Student: The target is the bacterial Pvc16 N-terminal domain-containing protein: MANYRAIAATSTALAGLLRDRYPRDEFGAGLDISLYQARDFESPMQDGFSIYLFRVAVNGAMRNLTLRRSPDGRRYRPSLPLDLHYMITPWAQDSERQQRMLGWVMRLMEDTSVLSAGHLNHYMPETDTFGAQEGIEVVCDPLSLNDYLTLWDRLRRLPSSATYALRMVLIDSDVSVDDGTAVQSRRFEVHEALT

The starting nanobody, numbered sequentially like the target, is: EVQLVESGGGLVKPGGSLRLSCAASGFTFSDSTMAWFRQAPGKEREFVSKIFPWGEAFYADSVKGRFTISRDNAKNSLYLQMNSLRAEDTAVYYCARFELTPKDYEKIWGQGTLVTVSS

A model of the two together, with the target as the first chain:
């Protein structure tokens, strides 16, 4: 079950999806697919895609008061629903290649309207990070021109990029309500990826 | 058509080693994520190991340090080196190919090869 690691796991899965799906006969086998922090734009990759998580927001439209029931029957406090905002930037030596890469990734994201638990867990080294009923909605969420120009200025000549919101990423609580005290789980179990 | 043919199973004593092979055809092997699963009698099929096209490998906790997955893209072959075998490793071992679709994710299975670890 996804816990506080859900943000990192979503980013890893998105990188894995891009790495699996890009057309190698079009772009070559050696594209770099990497998660970026802001400092990475100072010395960016030469050929590939960067994935930059620039905003994490609580999904305030969804008040989830439902207790979560684990497979062992225990009940937990409600999950925290998040929207994760990513900027995906293609990097290339020439502009025509960069624009083809941008077109490809935007087509992929449009065709990937929901990331299922199976897609997400496929790229995880641990087991069932996301529950079988979880899905993350993929939405194109363009920046306003002002916000784009602000990022461009701060990120030093940012190439044309596309921005997406991955919605309803759940952070599960380890606080059970069944024993009458607020008790953190004594350990986290890591399960194998399911078939 | 996709074909996955496992081989290398057999009877081995505890502490012994086996090397499983999976010959693949009908798809671009070098672009595919490949995996080993196993199914013990009376149990559900369980993940053992997988290897991505870029070479990264993941292992079930029960086999870490004992099993090594590898691939040879020139021979369209997947391997599982199993060392320090234990009785609980007794199972039918399946080669699998992961196929990503726009909406979901599927596994294509081989027919399996039996591994028996016993004295």
């Amino acid at each position: 079950m996804a816990n506080y690691r859900a943000i990192a796991a979503t980013s890893t899965a998105l990188a894995g999806l891009l790495r699996d799906r890009y057309p190698r006969d079009e772009f070559g086998a050696g594209l770099d697919i990497s998660l970026y922090q802001a400092r990475d734009f100072e010395s960016p990759m030469q050929d590939g895609f960067s994935i930059y998580l620039f905003r994490v927001a609580v999904n305030g439209a969804m008040r989830n008061l439902t207790l979560r029931r684990s497979p062992d029957g225990r009940r937990y406090r409600p999950s925290l629903p998040l929207d994760l905002h990513y900027m995906i930037t293609p990097w290339a030596q020439d502009s025509e290649r960069q624009q083809r890469m941008l077109g490809w990734v935007m087509r992929l994201m449009e065709d990937t309207s929901v990331l299922s638990a199976g897609h997400l867990n496929h790229y995880m080294p641990e087991t069932d990070t996301f529950g079988a009923q979880e899905g993350i909605e993929v939405v194109c969420d363009p920046l306003s021109l002002n916000d784009y120009l602000t990022l461009w200025d701060r990120l030093r000549r940012l190439p044309s990029s596309a921005t997406y919101a991955l919605r309803m990423v759940l952070i599960d609580s380890d606080v059970s309500v069944d024993d009458g005290t607020a008790v953190q789980s004594r350990r986290f179990e890591v399960h194998e990826a399911l078939t | 058509e996709v074909q996955l043919v496992e081989s290398g199973g057999g009877l081995v004593k505890p502490g012994g080693s086996l090397r499983l092979s999976c010959a693949a055809s009908g798809f671009t092997f070098s672009d595919s994520t490949m995996a080993w699963f196993r199914q013990a009698p009376g149990k559900e099929r369980e993940f053992v190991s997988k290897i991505f096209p870029w070479g990264e490998a993941f292992y079930a906790d029960s086999v870490k340090g004992r099993f090594t997955i590898s691939r040879d893209n020139a021979k369209n072959s997947l391997y599982l080196q199993m060392n320090s075998l234990r009785a609980e490793d007794t199972a039918v071992y399946y080669c699998a190919r992961f196929e990503l679709t726009p909406k979901d994710y599927e596994k294509i299975w081989g027919q399996g090869t039996l591994v028996t670890v016993s004295s």

All structures and changes in binding here are predictions, not measurements.

What happens with tyrosine in place of the binder's Trp54 and alanine in place of Thr101?

Tutor: Predicted affinity is lower. Trp54, in CDR2, rests against target Arg19 and Asp20, while Thr101, in CDR3, grazes target His119. The mutant has no reliable pose, and neither swap can be blamed alone.

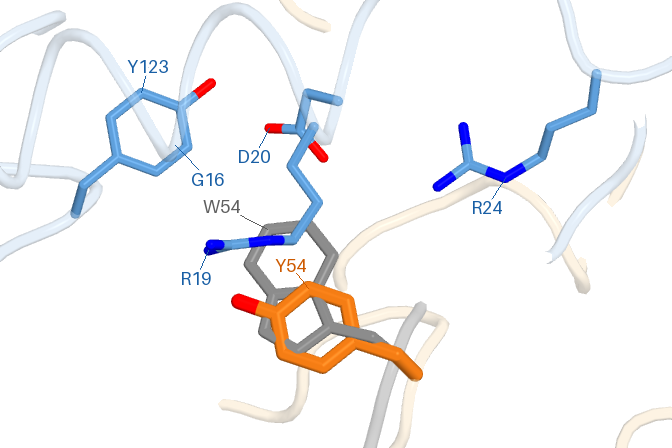
Tyrosine (orange) in place of Trp54 (gray), overlaid on the starting pose near target Arg19 and Asp20 (blue). In every panel, a dashed line is a polar contact in that particular model; a bond that most other predictions lack is treated as absent in the text.

Student: What about leucine in place of Phe98, in CDR3?

Tutor: It ranks lower than the start. Phe98 lies against target His122, a contact the smaller leucine may weaken, though the mutant's placement is uncertain.

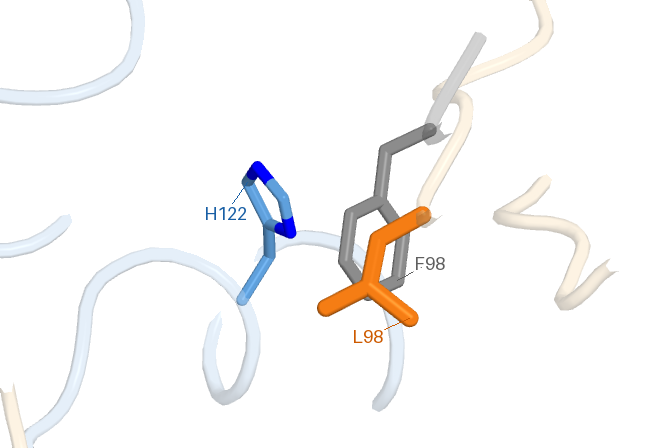
Leucine in place of Phe98, beside target His122.

Student: And arginine in place of Phe52, in CDR2?

Tutor: Computed binding goes down. Phe52 meets target His122 and Tyr123. No dependable pose emerges, but a flexible, charged side chain probably suits those aromatic neighbours less than a flat ring does.

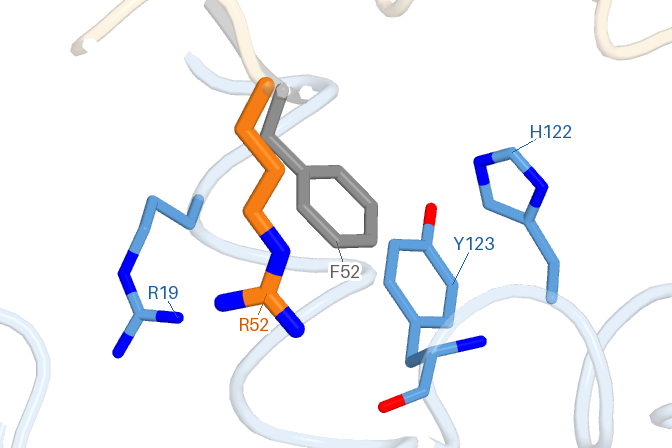
Arginine in place of Phe52, overlaid on the starting pose near target His122 and Tyr123.

Student: How does methionine in place of Lys50 fare?

Tutor: The predicted effect is negative. This CDR2 lysine donates a hydrogen bond to the backbone of target His122. Methionine has similar reach but no side-chain donor, a plausible cause, although its geometry is unresolved.

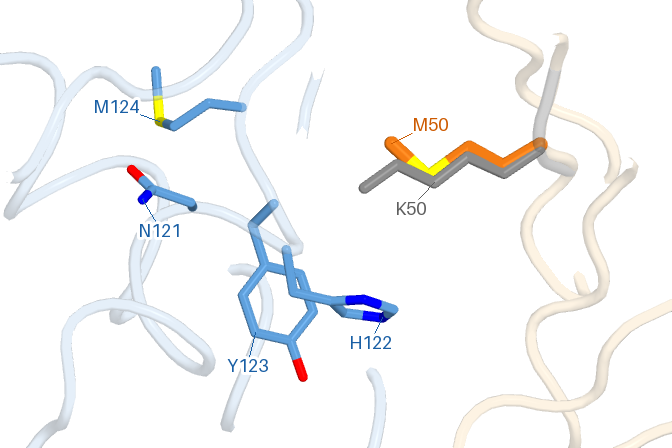
Methionine in place of Lys50, overlaid on the starting pose near target Asn121, His122 and Met124.

Student: What does leucine in place of Phe52 do?

Tutor: It makes the nanobody less likely to bind, by the model. The pose is unclear, but leucine is nonpolar too, which suggests that hydrophobicity alone is not enough against target His122 and Tyr123.

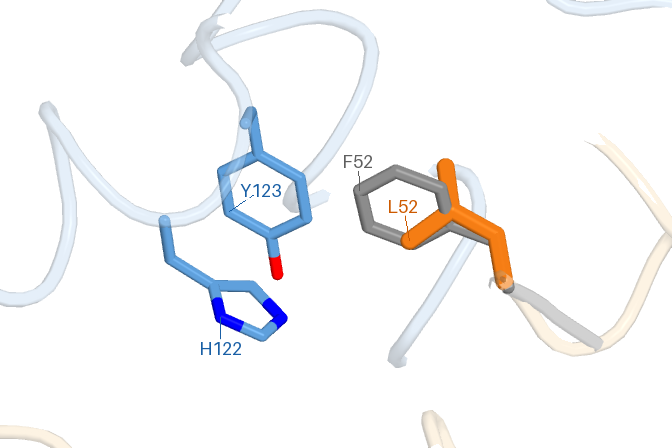
Leucine in place of Phe52, overlaid on the starting pose beside target His122 and Tyr123.

Student: And valine in place of Phe52?

Tutor: This mutant ranks lower and cannot be placed reliably. Valine, leucine and arginine all lack an aromatic ring, so that shape may be what target His122 and Tyr123 favor.

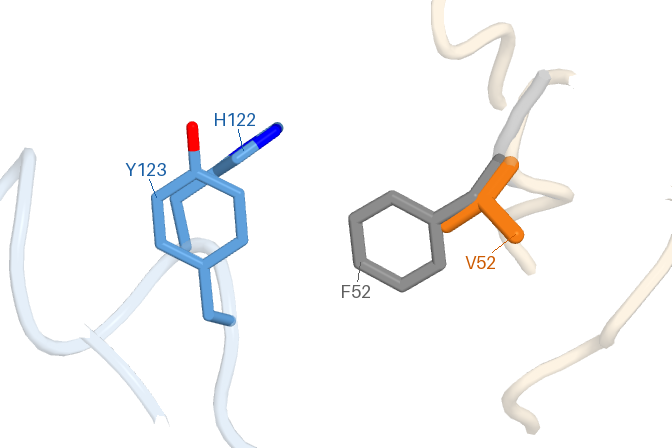
Valine in place of Phe52, overlaid on the starting pose beside target His122 and Tyr123.

Student: What about tyrosine in place of Trp54 with threonine in place of Asp104?

Tutor: Predicted affinity is lower, so the start remains the current lead. Tyrosine offers target Arg19 and Asp20 a smaller ring. Asp104, in CDR3, hydrogen-bonds to target His119 through its backbone, which threonine could also do in principle. With paired swaps and no trustworthy pose, the cause stays open.

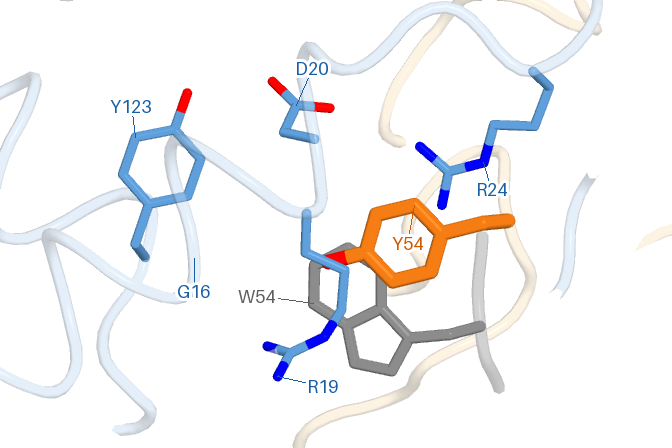
Tyrosine in place of Trp54, near target Arg19, Asp20 and Tyr123.

Student: How about serine in place of Lys103 and glutamate in place of Tyr105, both in CDR3?

Tutor: Computed binding goes up, and this becomes the current lead. Lys103 only brushes target Ser116 and His119, whereas the backbone of Ser103 hydrogen-bonds to Ser116. Tyr105 leans on target His119 and His122; Glu105 sits against Gly118 and His122 and hydrogen-bonds to the latter, as a carboxylate readily can.

Elsewhere, binder Thr33 gains a hydrogen bond to target His122, and Lys50 adds bonds to the target backbone at Asn121 and Met124. Binder Phe58 loses contact with target Tyr123, and Leu100 with target Arg21. The richer polar network probably outweighs those losses, but neither swap can take sole credit.

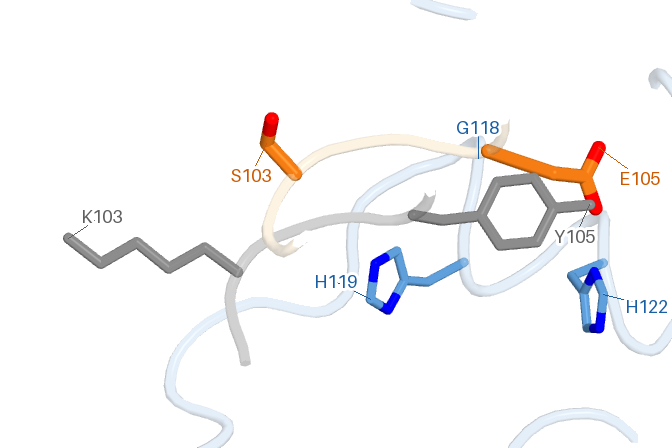
Glutamate in place of Tyr105 and serine in place of Lys103, with target Gly118, His119 and His122.

Student: On that lead, what does lysine in place of Trp54 do?

Tutor: The mutant ranks far lower. In the current lead, Trp54 spans target Arg19, Asp20 and Tyr123. A slender lysine presumably cannot cover that surface, though there is no firm pose to confirm it.

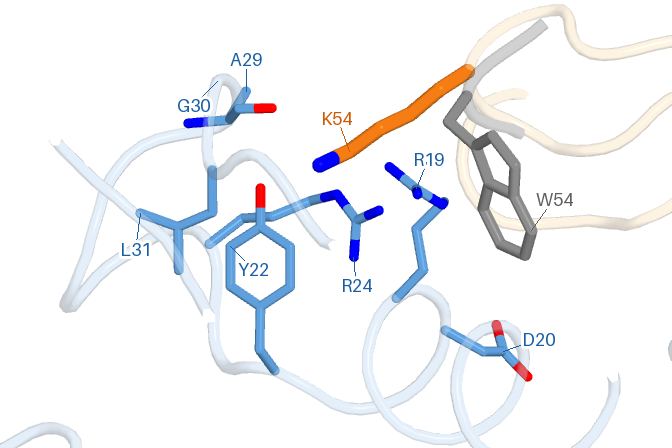
Lysine in place of Trp54, overlaid on the lead's pose near target Arg19, Asp20 and Arg24.

Student: And lysine in place of Pro53, in CDR2?

Tutor: Predicted affinity is higher, and the swap joins the current lead. Proline has no lasting contact with the target. Lysine lies along target Asp20, forms a salt bridge with it and hydrogen-bonds to its backbone. These gains appear to outweigh the nearby positive charge of target Arg24.

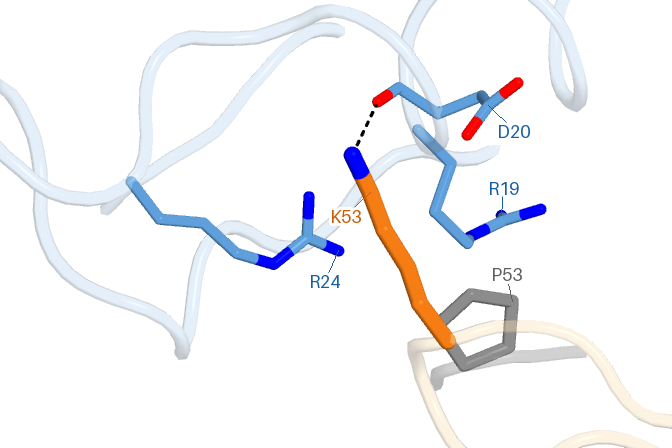
Lysine in place of Pro53, with target Arg19, Asp20 and Arg24.

Student: With Lys53 present, what about lysine in place of Trp54?

Tutor: The predicted effect is strongly negative, and no convincing pose results. Lys53 apparently cannot make up for losing tryptophan's broad contact with target Arg19, Asp20 and Tyr123.

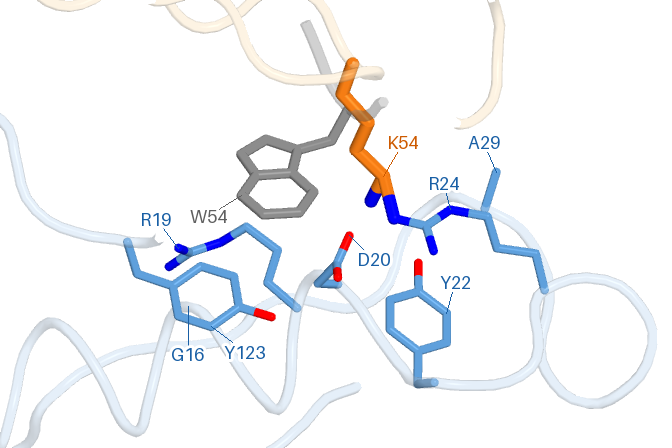
Lysine in place of Trp54, near target Arg19, Asp20 and Tyr123.

Student: What happens with asparagine in place of Lys53?

Tutor: Computed binding goes down, so lysine stays. Asparagine hydrogen-bonds to target Asp20 and Arg24 and avoids the like-charge pairing, but gives up the salt bridge and packing. Binder Lys50 also loses its bond to the backbone of target Met124. Neutral hydrogen bonds seem a poor trade for lysine's charge and reach.

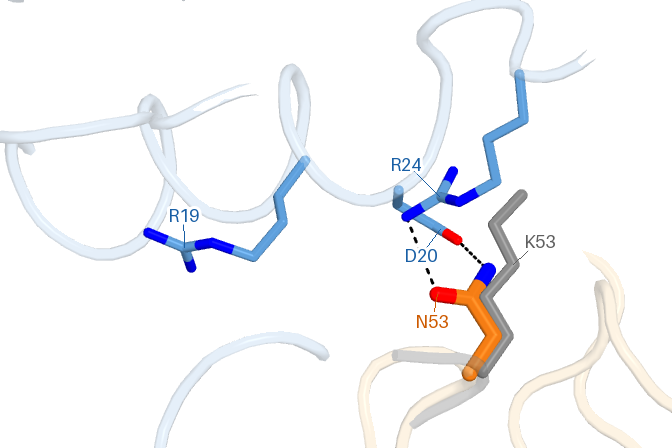
Asparagine in place of Lys53, with target Asp20 and Arg24.

Student: And glutamate in place of Trp54?

Tutor: By the model, it is far less likely to bind. Glutamate could in principle pair with target Arg19, but no settled pose supports that. Since either charge fares badly, the likelier problem is losing the large ring against target Arg19, Asp20 and Tyr123.

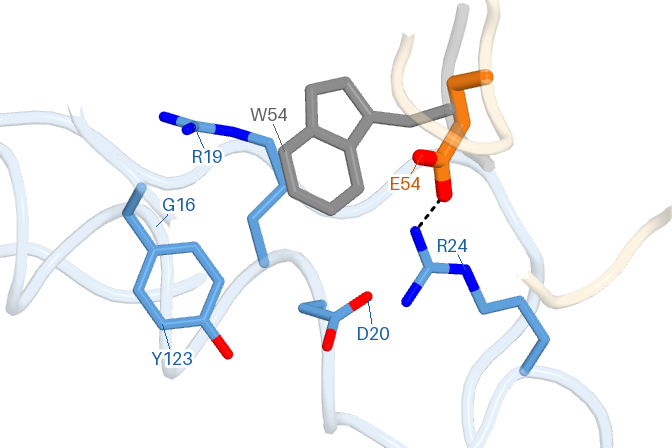
Glutamate in place of Trp54, near target Arg19, Asp20 and Tyr123.

Student: How does tyrosine in place of Trp54 fare with tryptophan in place of Phe98?

Tutor: Predicted affinity is much lower. Tyrosine may cover tryptophan's patch less fully, and a bulkier residue 98 may crowd target His122. The pose is uncertain, and the two effects cannot be separated.

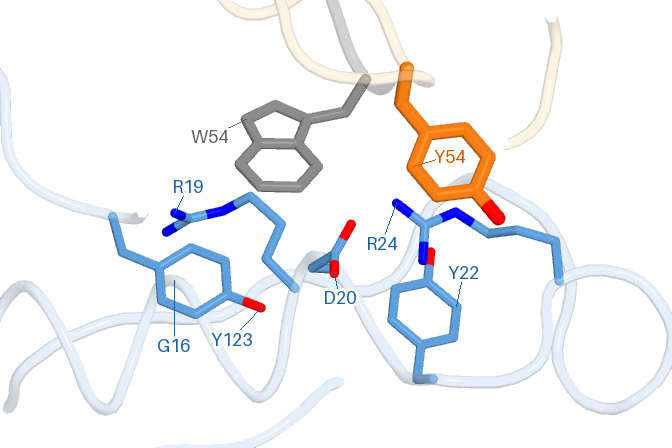
Tyrosine in place of Trp54, with target Arg19, Asp20 and Tyr123.

Student: What about leucine in place of Phe98 on the current lead?

Tutor: It ranks higher and is kept. Phe98 presses against target His122, while leucine only skims it, so the contacts do not explain the gain. The same swap ranks lower on the starting design. Perhaps the ring is dispensable once binder Thr33 and Glu105 hydrogen-bond to that histidine.

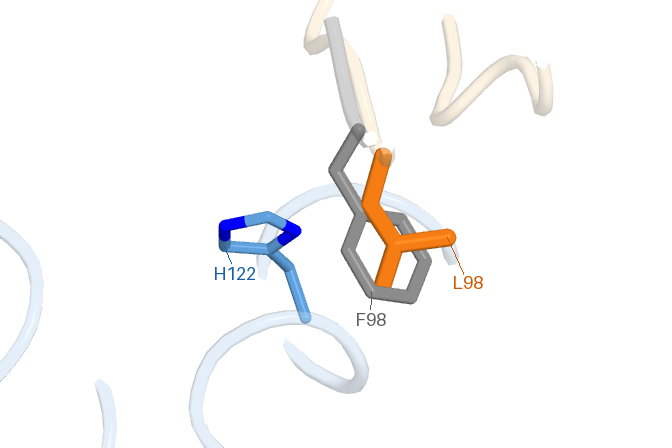
Leucine in place of Phe98, next to target His122.

Student: Which design ranks highest overall?

Tutor: The one carrying Lys53, Leu98, Ser103 and Glu105, which ranks far above the start and has a confidently predicted interface: EVQLVESGGGLVKPGGSLRLSCAASGFTFSDSTMAWFRQAPGKEREFVSKIFKWGEAFYADSVKGRFTISRDNAKNSLYLQMNSLRAEDTAVYYCARLELTPSDEEKIWGQGTLVTVSS

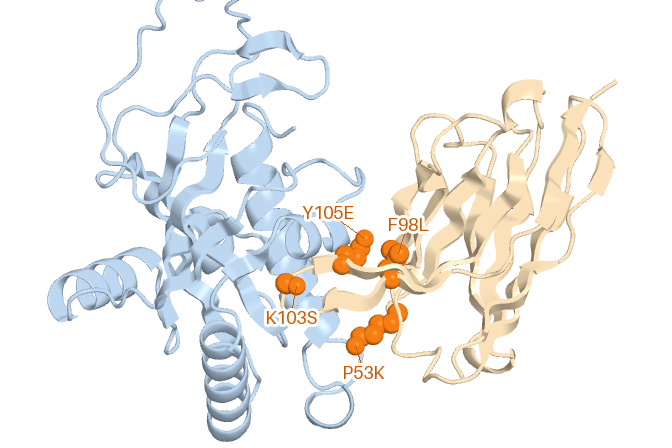
The whole final complex, with the target pale blue, the binder pale orange and side chains that differ from the start as orange spheres.

Student: So what does this target want from a binder?

Tutor: The predictions favor surrounding target His122 with packing from binder Phe52 and Leu100 and hydrogen bonds from Thr33 and Glu105. They favor a long donor, Lys50, for the target backbone at Asn121, His122 and Met124. On the helix bearing target Arg19 and Asp20, they favor a positive side chain at binder position 53 beside the broad ring of Trp54. Around these, the backbones of binder Thr101 and Ser103 bond to target His119 and Ser116, while Phe58 and framework Phe47 cover the target loop holding Met124, Pro125 and Thr127.

They argue against a charge at binder position 54, aliphatic residues or arginine at 52, and removing the donor at 50. Tyrosine at 54 also looks unfavorable, though it appears only alongside other swaps. At 98, they favor leucine over phenylalanine only in the design that already has Lys53, Ser103 and Glu105.